The target is a protein-tyrosine-phosphatase from Pseudomonadota. The site considered here brings both ends of its chain together with neighbouring helices, strands and loops.

Target sequence: MFNRILTVCTGNICRSPAAEFLLRQRIEKAGKRIEARSAGIGALVNHPAAEATCAMMHARGVDLSAHRASQLTRERLRWAELVLVMETHHRDAVLAMDPTARGKTFLLGHWTKTEIPDPYRRGEEAHAEALQLIEEALEPWVSKLV

The starting design, a 74-residue minibinder: MKFTEENKEKLRKAAEKFVKEQGKLTEEQEKALKRLKESDFSAEAFRDFKSHLDNAVELLILMLKVVREAREQQ

Computed backbone of the complex, before any changes:
């Protein structure tokens, strides 16, 4: 068994699946293991990851084909030992659902002092920029967790 | 979850290291840490302490590593 990490965005089809799979990949490449999941505060439940997200992740050697969007719940929050959100309003939604999550909920961009904007319906450049921000934001977390 | 004496010592040292490096916990964090130590790192007190880590992400990370070790030992 390993640390339980939950990534959270809105739809759970772009940002949080990418963060989940990259985090797992990077930690495992360093010889450690985590149990990673993702969810959305307004999830497109059971939808696969967005096509643009899948393509960009595939180019990075990451297969998202197994991902199915899940709704954020109190049960999922209680499972998590670390909750990583994309934007401040995601943090607000998490804390409204479960105030006891306050000490384990952080922006993915905590160390880079950034938020990860929603690329949905904003074209390939927005998706690429969001993914680049996610990769940069993950690096301190990976370094500290390994 | 059950912590071994080795796990509890690592958690104690992580809290001490954090205080030395970060300078100051909030009053609520200090109270929660005191309760955690007084309970000999009971699961309830540990959960309570974690709920107050809003400005102590480095301590959370150190504690997550101890949790990972404890799980591997079970």
């Amino acid at each position: 068994m390993f640390n339980r990490i939950l990534t959270v965005c809105t739809g759970n089809i772009c940002r949080s699946p990418a963060a989940e799979f990259l985090l797992r990949q990077r930690i495992e490449k360093a010889g450690k293991r985590i149990e990673a999941r993702s969810a959305g505060i307004g999830a497109l439940v059971n939808h696969p990851a967005a096509e643009a997200t899948c393509a960009m992740m595939h180019a990075r050697g990451v297969d998202l084909s197994a991902h199915r969007a899940s709704q954020l719940t109190r049960e999922r929050l209680r499972w998590a030992e670390l909750v990583l959100v994309m934007e401040t309003h995601h943090r607000d939604a998490v804390l409204a659902m479960d105030p006891t999550a306050r000490g384990k909920t952080f922006l993915l961009g905590h160390w880079t002092k950034t938020e990860i904007p929603d690329p949905y319906r904003r074209g390939e450049e927005a998706h690429a920029e969001a993914l680049q921000l996610i990769e940069e934001a993950l690096e301190p977390w990976v370094s500290k967790l390994v | 979850m059950k912590f071994t004496e080795e796990n509890k010592e690592k958690l104690r040292k992580a809290a001490e290291k954090f205080v030395k490096e970060q300078g100051k916990l909030t009053e609520e964090q200090e109270k929660a840490l005191k309760r955690l130590k007084e309970s000999d790192f009971s699961a309830e007190a540990f959960r309570d302490f974690k709920s107050h880590l809003d400005n102590a992400v480095e301590l959370l990370i150190l504690m997550l590593k101890v949790v990972r070790e404890a799980r591997e030992q079970q």

All structures and binding outcomes here are computed, not measured. Each trial compares a variant with the parent sequence, the best design up to that point.

## Trial 1: Val57Pro

Val57, in the binder's fourth helix, has no assignable contacts because the starting design cannot be placed reliably on the target. True or false: Val57Pro is predicted to loosen binding?

False; predicted binding is far tighter, and the variant becomes the parent sequence. Pro57 nestles against the target's Phe106, His110, Trp111 and Trp141. Its compact ring probably suits these aromatic faces, and proline is often well tolerated near the start of a helix.

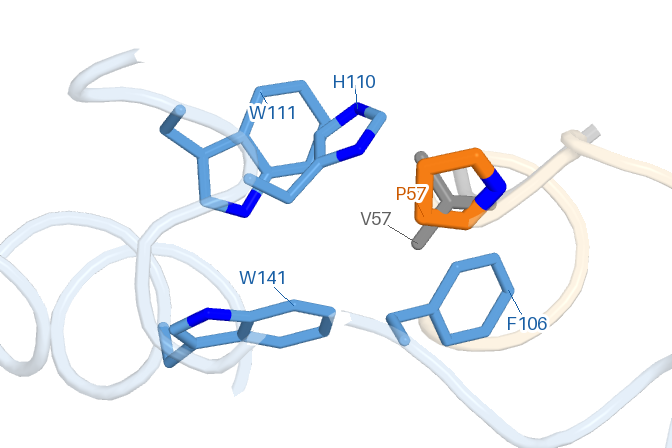
Val57Pro, with the old side chain in gray, the new one in orange and the target's Phe106, His110, Trp111 and Trp141 in blue. Each close-up shows one of several predicted models, with close polar atoms joined by dashes; a bond that most other predictions lack is treated as absent in the text.

## Trial 2: His52Lys

His52, in the binder's third helix, makes no lasting contact with the target. May I ask whether His52Lys is bad news for binding?

No, the prediction is good news, and the mutation is kept. Lys52 makes no lasting contact either. The binder's Arg68 is no longer near the target's similarly charged Lys32, but the contacts do not clearly explain the gain.

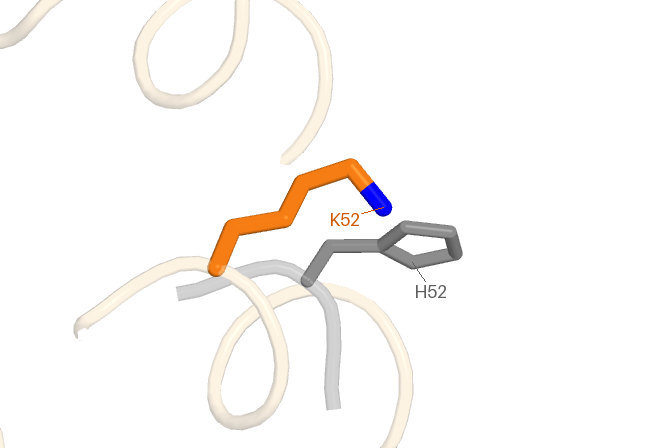
His52Lys, with no target residue near enough to draw.

## Trial 3: Lys65Trp

Lys65, in the binder's fourth helix, hydrogen-bonds to the backbone of the target's Lys144 and Val146. Suppose Lys65Trp is introduced: what happens to binding?

It is expected to weaken greatly, so Lys65 stays. The variant has no dependable placement on the target. Lysine's flexible, charged tip probably suits the backbone oxygens at the target's chain end much better than a bulky ring does.

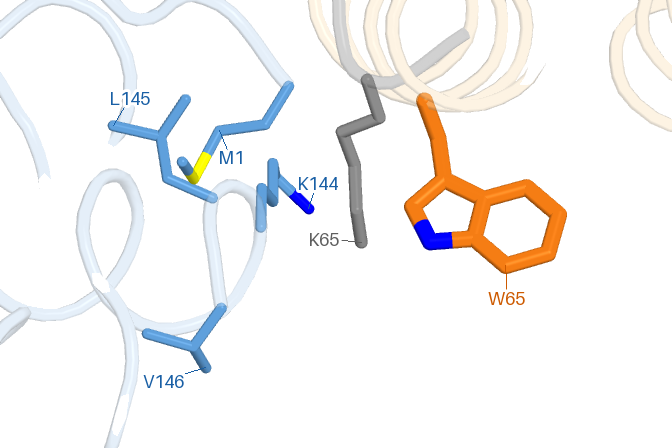
Lys65Trp beside the target's Met1, Lys144, Leu145 and Val146.

## Trial 4: Leu53Trp

Leu53, in a binder loop, grazes the target's Gly103 and Phe106. Could you tell me whether the Leu53Trp variant is modelled to bind more tightly or more loosely than the parent sequence?

Far more loosely, by prediction, and Leu53 remains. Trp53 finds no steady partner, and the binder's Leu64 and Arg68 lose contacts with the target's Asn3. Such distant losses suggest that accommodating the large ring shifts the whole binder.

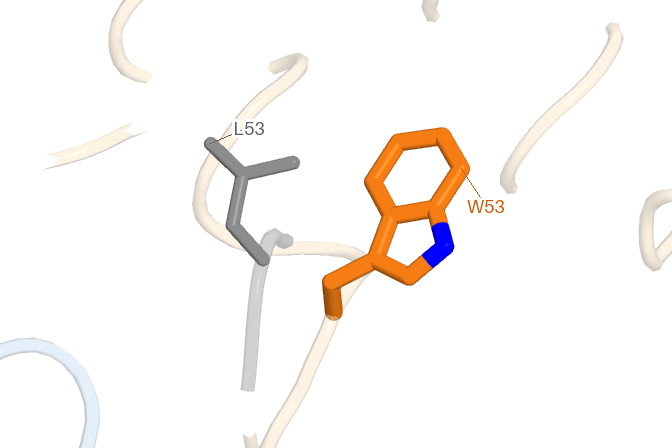
Leu53Trp, with the old binder overlaid on the new pose and no target residue near enough to draw.

## Trial 5: Lys50Leu

Lys50, in the binder's third helix, only brushes the target's Gly103. Frankly, is Lys50Leu bad news for binding?

No, predicted binding is about the same, and the parent sequence stands. Leu50 brushes Gly103 too. The binder's Asp54 gains a salt bridge to the target's Arg91 and its Leu64 meets the target's Leu82, while Pro57 loses the target's Trp141. These changes may offset one another.

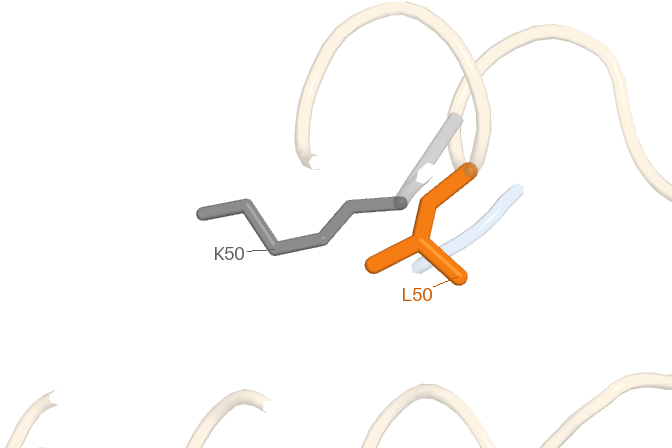
Lys50Leu, with no target residue close enough to show.

## Trial 6: Leu60Ala

Leu60, in the binder's fourth helix, rests against the target's Lys104 and Phe106. How would you characterise the effect of Leu60Ala?

Unfavourable: predicted binding suffers, and the mutation is dropped. Ala60 keeps Phe106 but loses Lys104. A lone methyl group probably underfills this spot, despite gains elsewhere that include a hydrogen bond from the binder's Asn55 to the target's His110.

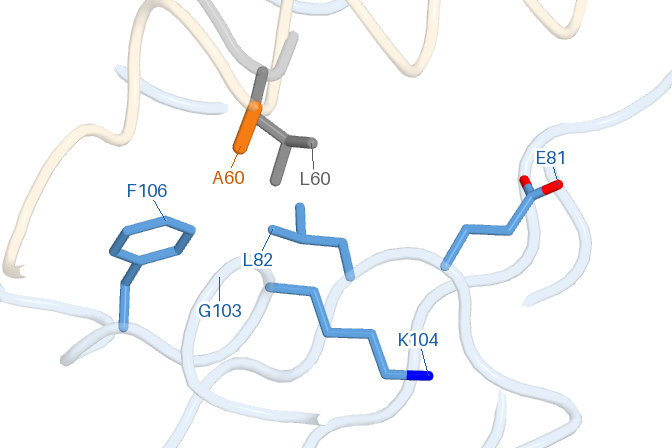
Leu60Ala among the target's Glu81, Leu82, Gly103, Lys104 and Phe106.

## Trial 7: Val67Asn

Val67, in the binder's fourth helix, lightly touches the target's Glu81. True or false: the Val67Asn variant is predicted to bind less tightly than the parent sequence?

True, and by a wide margin, so Val67 stays. Asn67 has no stable contact. The binder's Glu58 leaves the target's Trp111, and its Arg68 trades contacts with the target's Asn3 and Leu145 for one with Met1. Asparagine, polar and a poor helix former, may unsettle the helix carrying these residues.

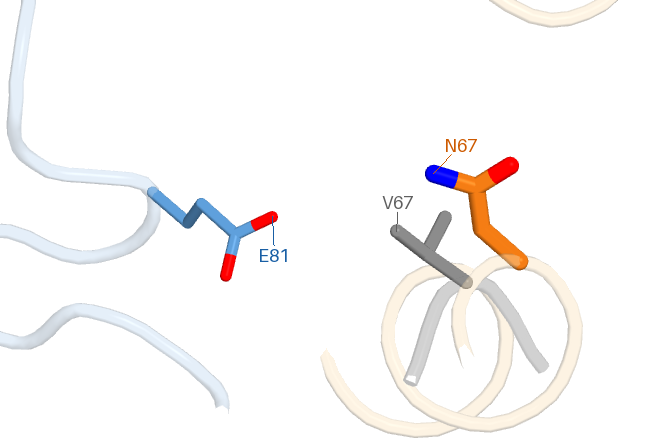
Val67Asn near the target's Glu81.

## Trial 8: Leu60Val

The binder's Leu60 still lies against the target's Lys104 and Phe106. If you don't mind my asking, is Leu60Val bad news for binding?

No, it is good news: predicted binding improves, and Val60 joins the parent sequence. Like alanine, valine touches only Phe106, but it probably fills the space better while letting the helix settle more easily than leucine does. The binder's Lys50 gains a hydrogen bond to the target's Glu81 backbone, Glu58 a salt bridge to the target's Lys144, and Leu64 a contact with the target's Leu82. Its Arg68 loses a hydrogen bond to the target's Asn3.

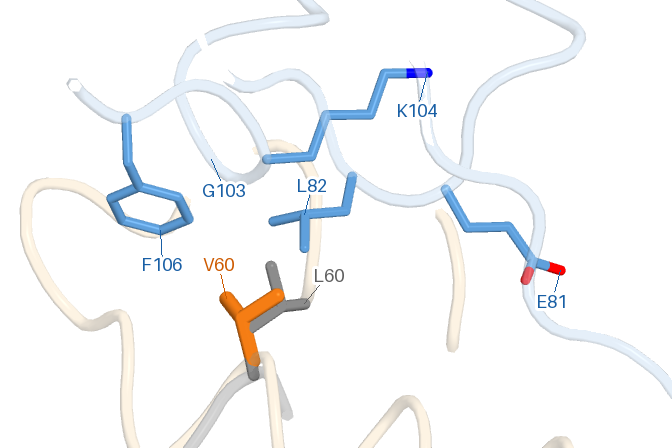
Leu60Val among the target's Glu81, Leu82, Gly103, Lys104 and Phe106.

## Trial 9: Arg68Val

Arg68, in the binder's fourth helix, hydrogen-bonds to the target's Leu145 backbone and again lies near the target's positive Lys32. If Arg68Val is introduced, what becomes of binding?

It is predicted to weaken sharply, and Arg68 is retained. No reliable bound arrangement emerges. Valine's side chain cannot supply the hydrogen bond, and arginine's reach apparently matters more than any repulsion from Lys32.

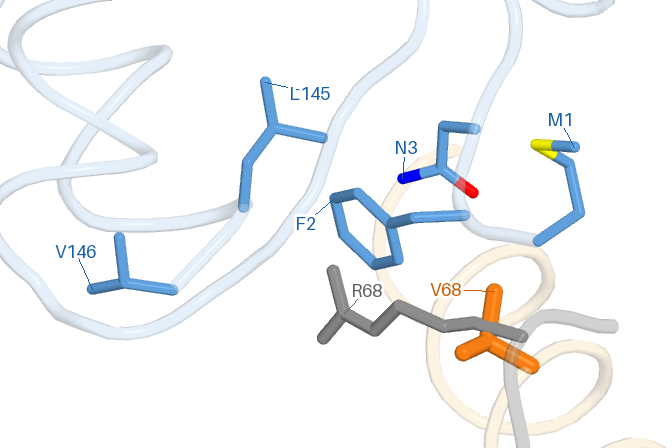
Arg68Val with the target's Met1, Phe2, Asn3, Leu145 and Val146.

## Trial 10: Arg71His

Arg71, in the binder's fourth helix, leans on the target's Met1, hydrogen-bonds to its Phe2 backbone and forms a salt bridge with its Glu81, close to its positive Arg4. Would you kindly say whether Arg71His tightens or loosens binding?

It loosens modelled binding greatly, so the parent sequence is unchanged. His71 keeps only Met1, and the three contacts gained with Val60 disappear. Histidine, shorter and mostly uncharged, probably cannot bridge Phe2 and Glu81.

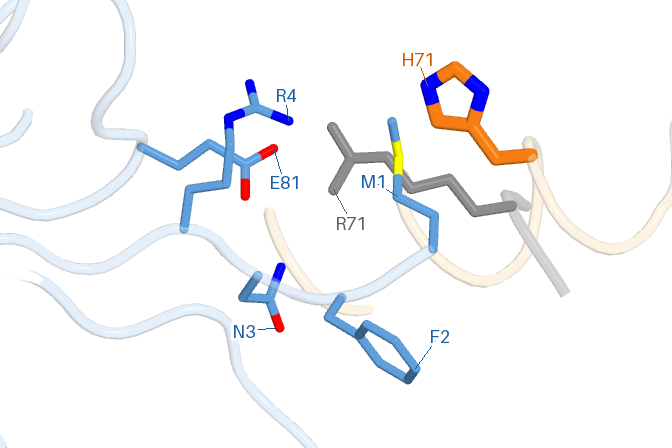
Arg71His with the target's Met1, Phe2, Asn3, Arg4 and Glu81.

## Trial 11: Pro57Thr

The binder's Pro57 sits against the target's Phe106, His110, Trp111 and Trp141. Plainly put, is Pro57Thr bad news for binding?

Yes, predicted binding suffers badly, and Pro57 stays. The variant cannot be positioned with confidence. Threonine is shaped like the original valine and shares that result, suggesting that this aromatic patch favours the proline ring over a small branched side chain.

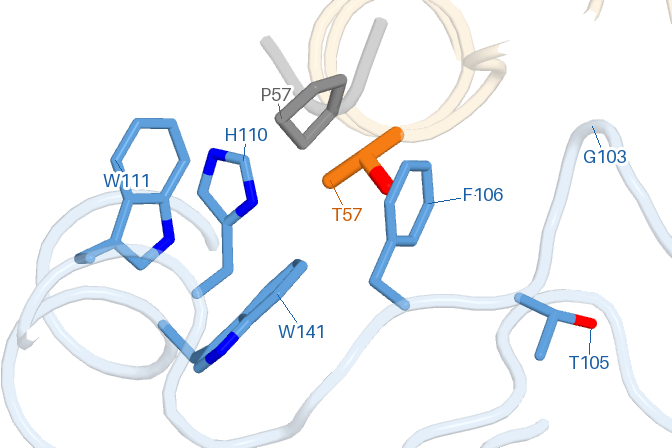
Pro57Thr overlaid on the earlier design's pose, with target residues including Phe106, His110, Trp111 and Trp141.

## Trial 12: Ile61Asp

Ile61, in the binder's fourth helix, presses against the target's Trp141, Lys144 and Leu145. What is the effect of Ile61Asp on binding?

Strongly unfavourable in the prediction, so Ile61 remains. The binder's placement becomes uncertain. Aspartate probably removes hydrophobic packing and puts a charge where burial is costly, even with Lys144 nearby.

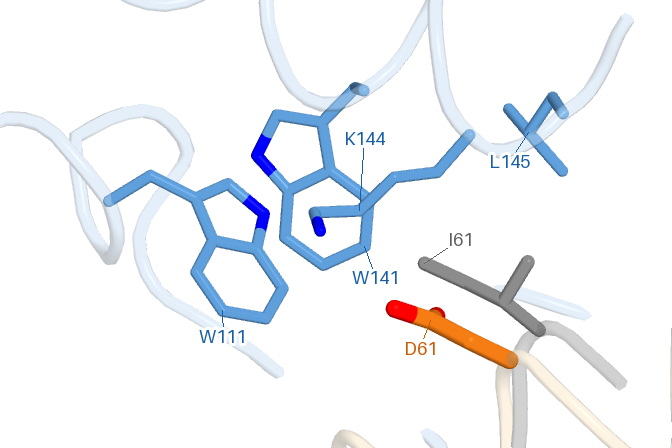
Ile61Asp overlaid on the earlier design's pose, with the target's Trp111, Trp141, Lys144 and Leu145.

## Trial 13: Val60Met

The binder's Val60 touches only the target's Phe106. True or false: Val60Met is expected to weaken binding?

True; predicted binding is much weaker, and Val60 is kept. Met60 reaches the target's Lys104 as well as Phe106, as leucine does. The binder's Lys50 loses its bond to the target's Glu81, while new contacts form with the target's Arg102, Gly103 and Asn3. The longer side chain may force a less favourable seating, so added contacts need not mean a better design.

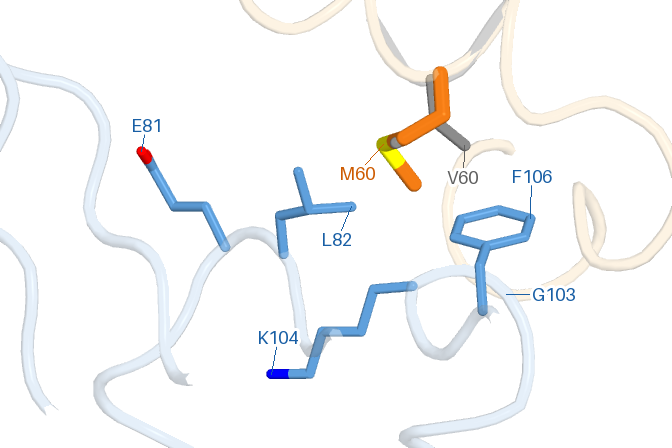
Val60Met among the target's Glu81, Leu82, Gly103, Lys104 and Phe106.

## Trial 14: Lys65Trp with Val60

The parent sequence now carries Val60, and its Lys65 still bonds to the backbone of the target's Lys144 and Val146. May I ask whether Lys65Trp is bad news in this setting?

Yes, very bad news for predicted binding, and the mutation is again set aside. This time the variant can be placed: Trp65 bonds to Lys144 but not Val146, and the binder's Glu58 loses its salt bridge to Lys144. Tryptophan's single ring donor probably cannot span both backbone sites as lysine's amino group does.

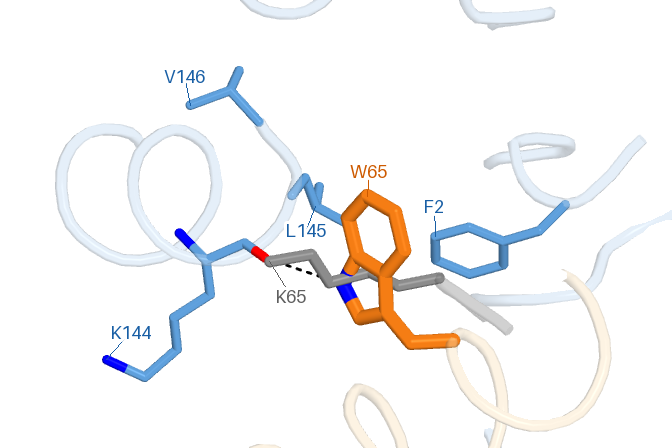
Lys65Trp beside the target's Phe2, Lys144, Leu145 and Val146.

## Trial 15: Arg71Met

The binder's Arg71 engages the target's Met1, Phe2 and Glu81, near its Arg4. Suppose Arg71Met is made: how does binding respond?

It is expected to weaken, so Arg71 stays. Met71 holds no steady contact, and the interface rearranges, gaining salt bridges to the target's Arg102 while losing the one to its Lys144. Together with the histidine result, this suggests that the position needs arginine's charge and hydrogen bonding as well as length.

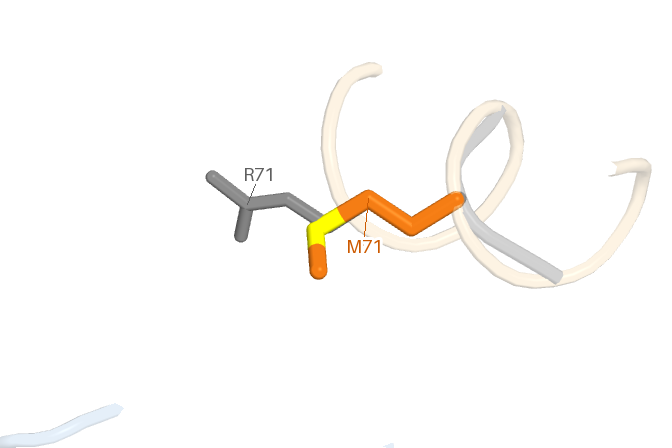
Arg71Met, with the old binder overlaid on the new pose and no target residue near enough to draw.

## Trial 16: Arg68Trp

The binder's Arg68 bonds to the target's Leu145 backbone, close to the target's Lys32. Could you please tell me whether Arg68Trp makes binding tighter or looser?

Far looser, as computed, and the parent sequence stands. Trp68 lies against the target's Phe2, Asn3 and Leu145 and hydrogen-bonds to its Asn3 and Glu81. However, the Leu145 backbone bond is gone, as are polar links made by the binder's Lys50, Glu58 and Leu64. The ring seems to win local contacts at the expense of the wider fit.

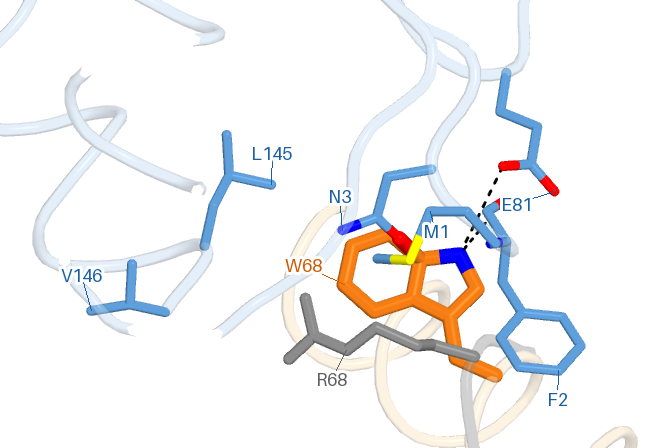
Arg68Trp with the target's Met1, Phe2, Asn3, Glu81, Leu145 and Val146.

## Which design ranks highest?

The His52Lys/Val57Pro/Leu60Val variant does, with predicted binding far better than that of the starting design.

Its sequence: MKFTEENKEKLRKAAEKFVKEQGKLTEEQEKALKRLKESDFSAEAFRDFKSKLDNAPELVILMLKVVREAREQQ

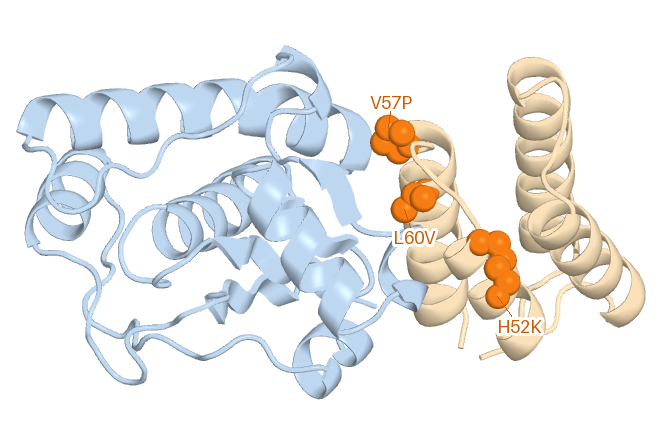
The final complex, with the target in pale blue, the binder in pale orange and the side chains changed by His52Lys/Val57Pro/Leu60Val as orange spheres.

## What does this target want from a binder?

The predictions favour a helix with a closely fitted hydrophobic face. On the binder, that means proline at 57 for the target's aromatic cluster, valine at 60 for its Phe106, and isoleucine at 61 for its Trp141 and Leu145. Farther along, they favour long, positive hydrogen-bond donors: Lys65 and Arg68 for the backbone at the target's C-terminus, and Arg71 for its Phe2 backbone and Glu81. Lysine is preferred to histidine at binder position 52 for unclear reasons, while position 50 accepts leucine in the one setting tried.

The predictions argue against tryptophan at binder positions 53, 65 and 68, valine or threonine at 57, a tiny or long side chain at 60, aspartate at 61 and asparagine at 67. They also argue against replacing Arg68 or Arg71 merely because a like charge lies nearby.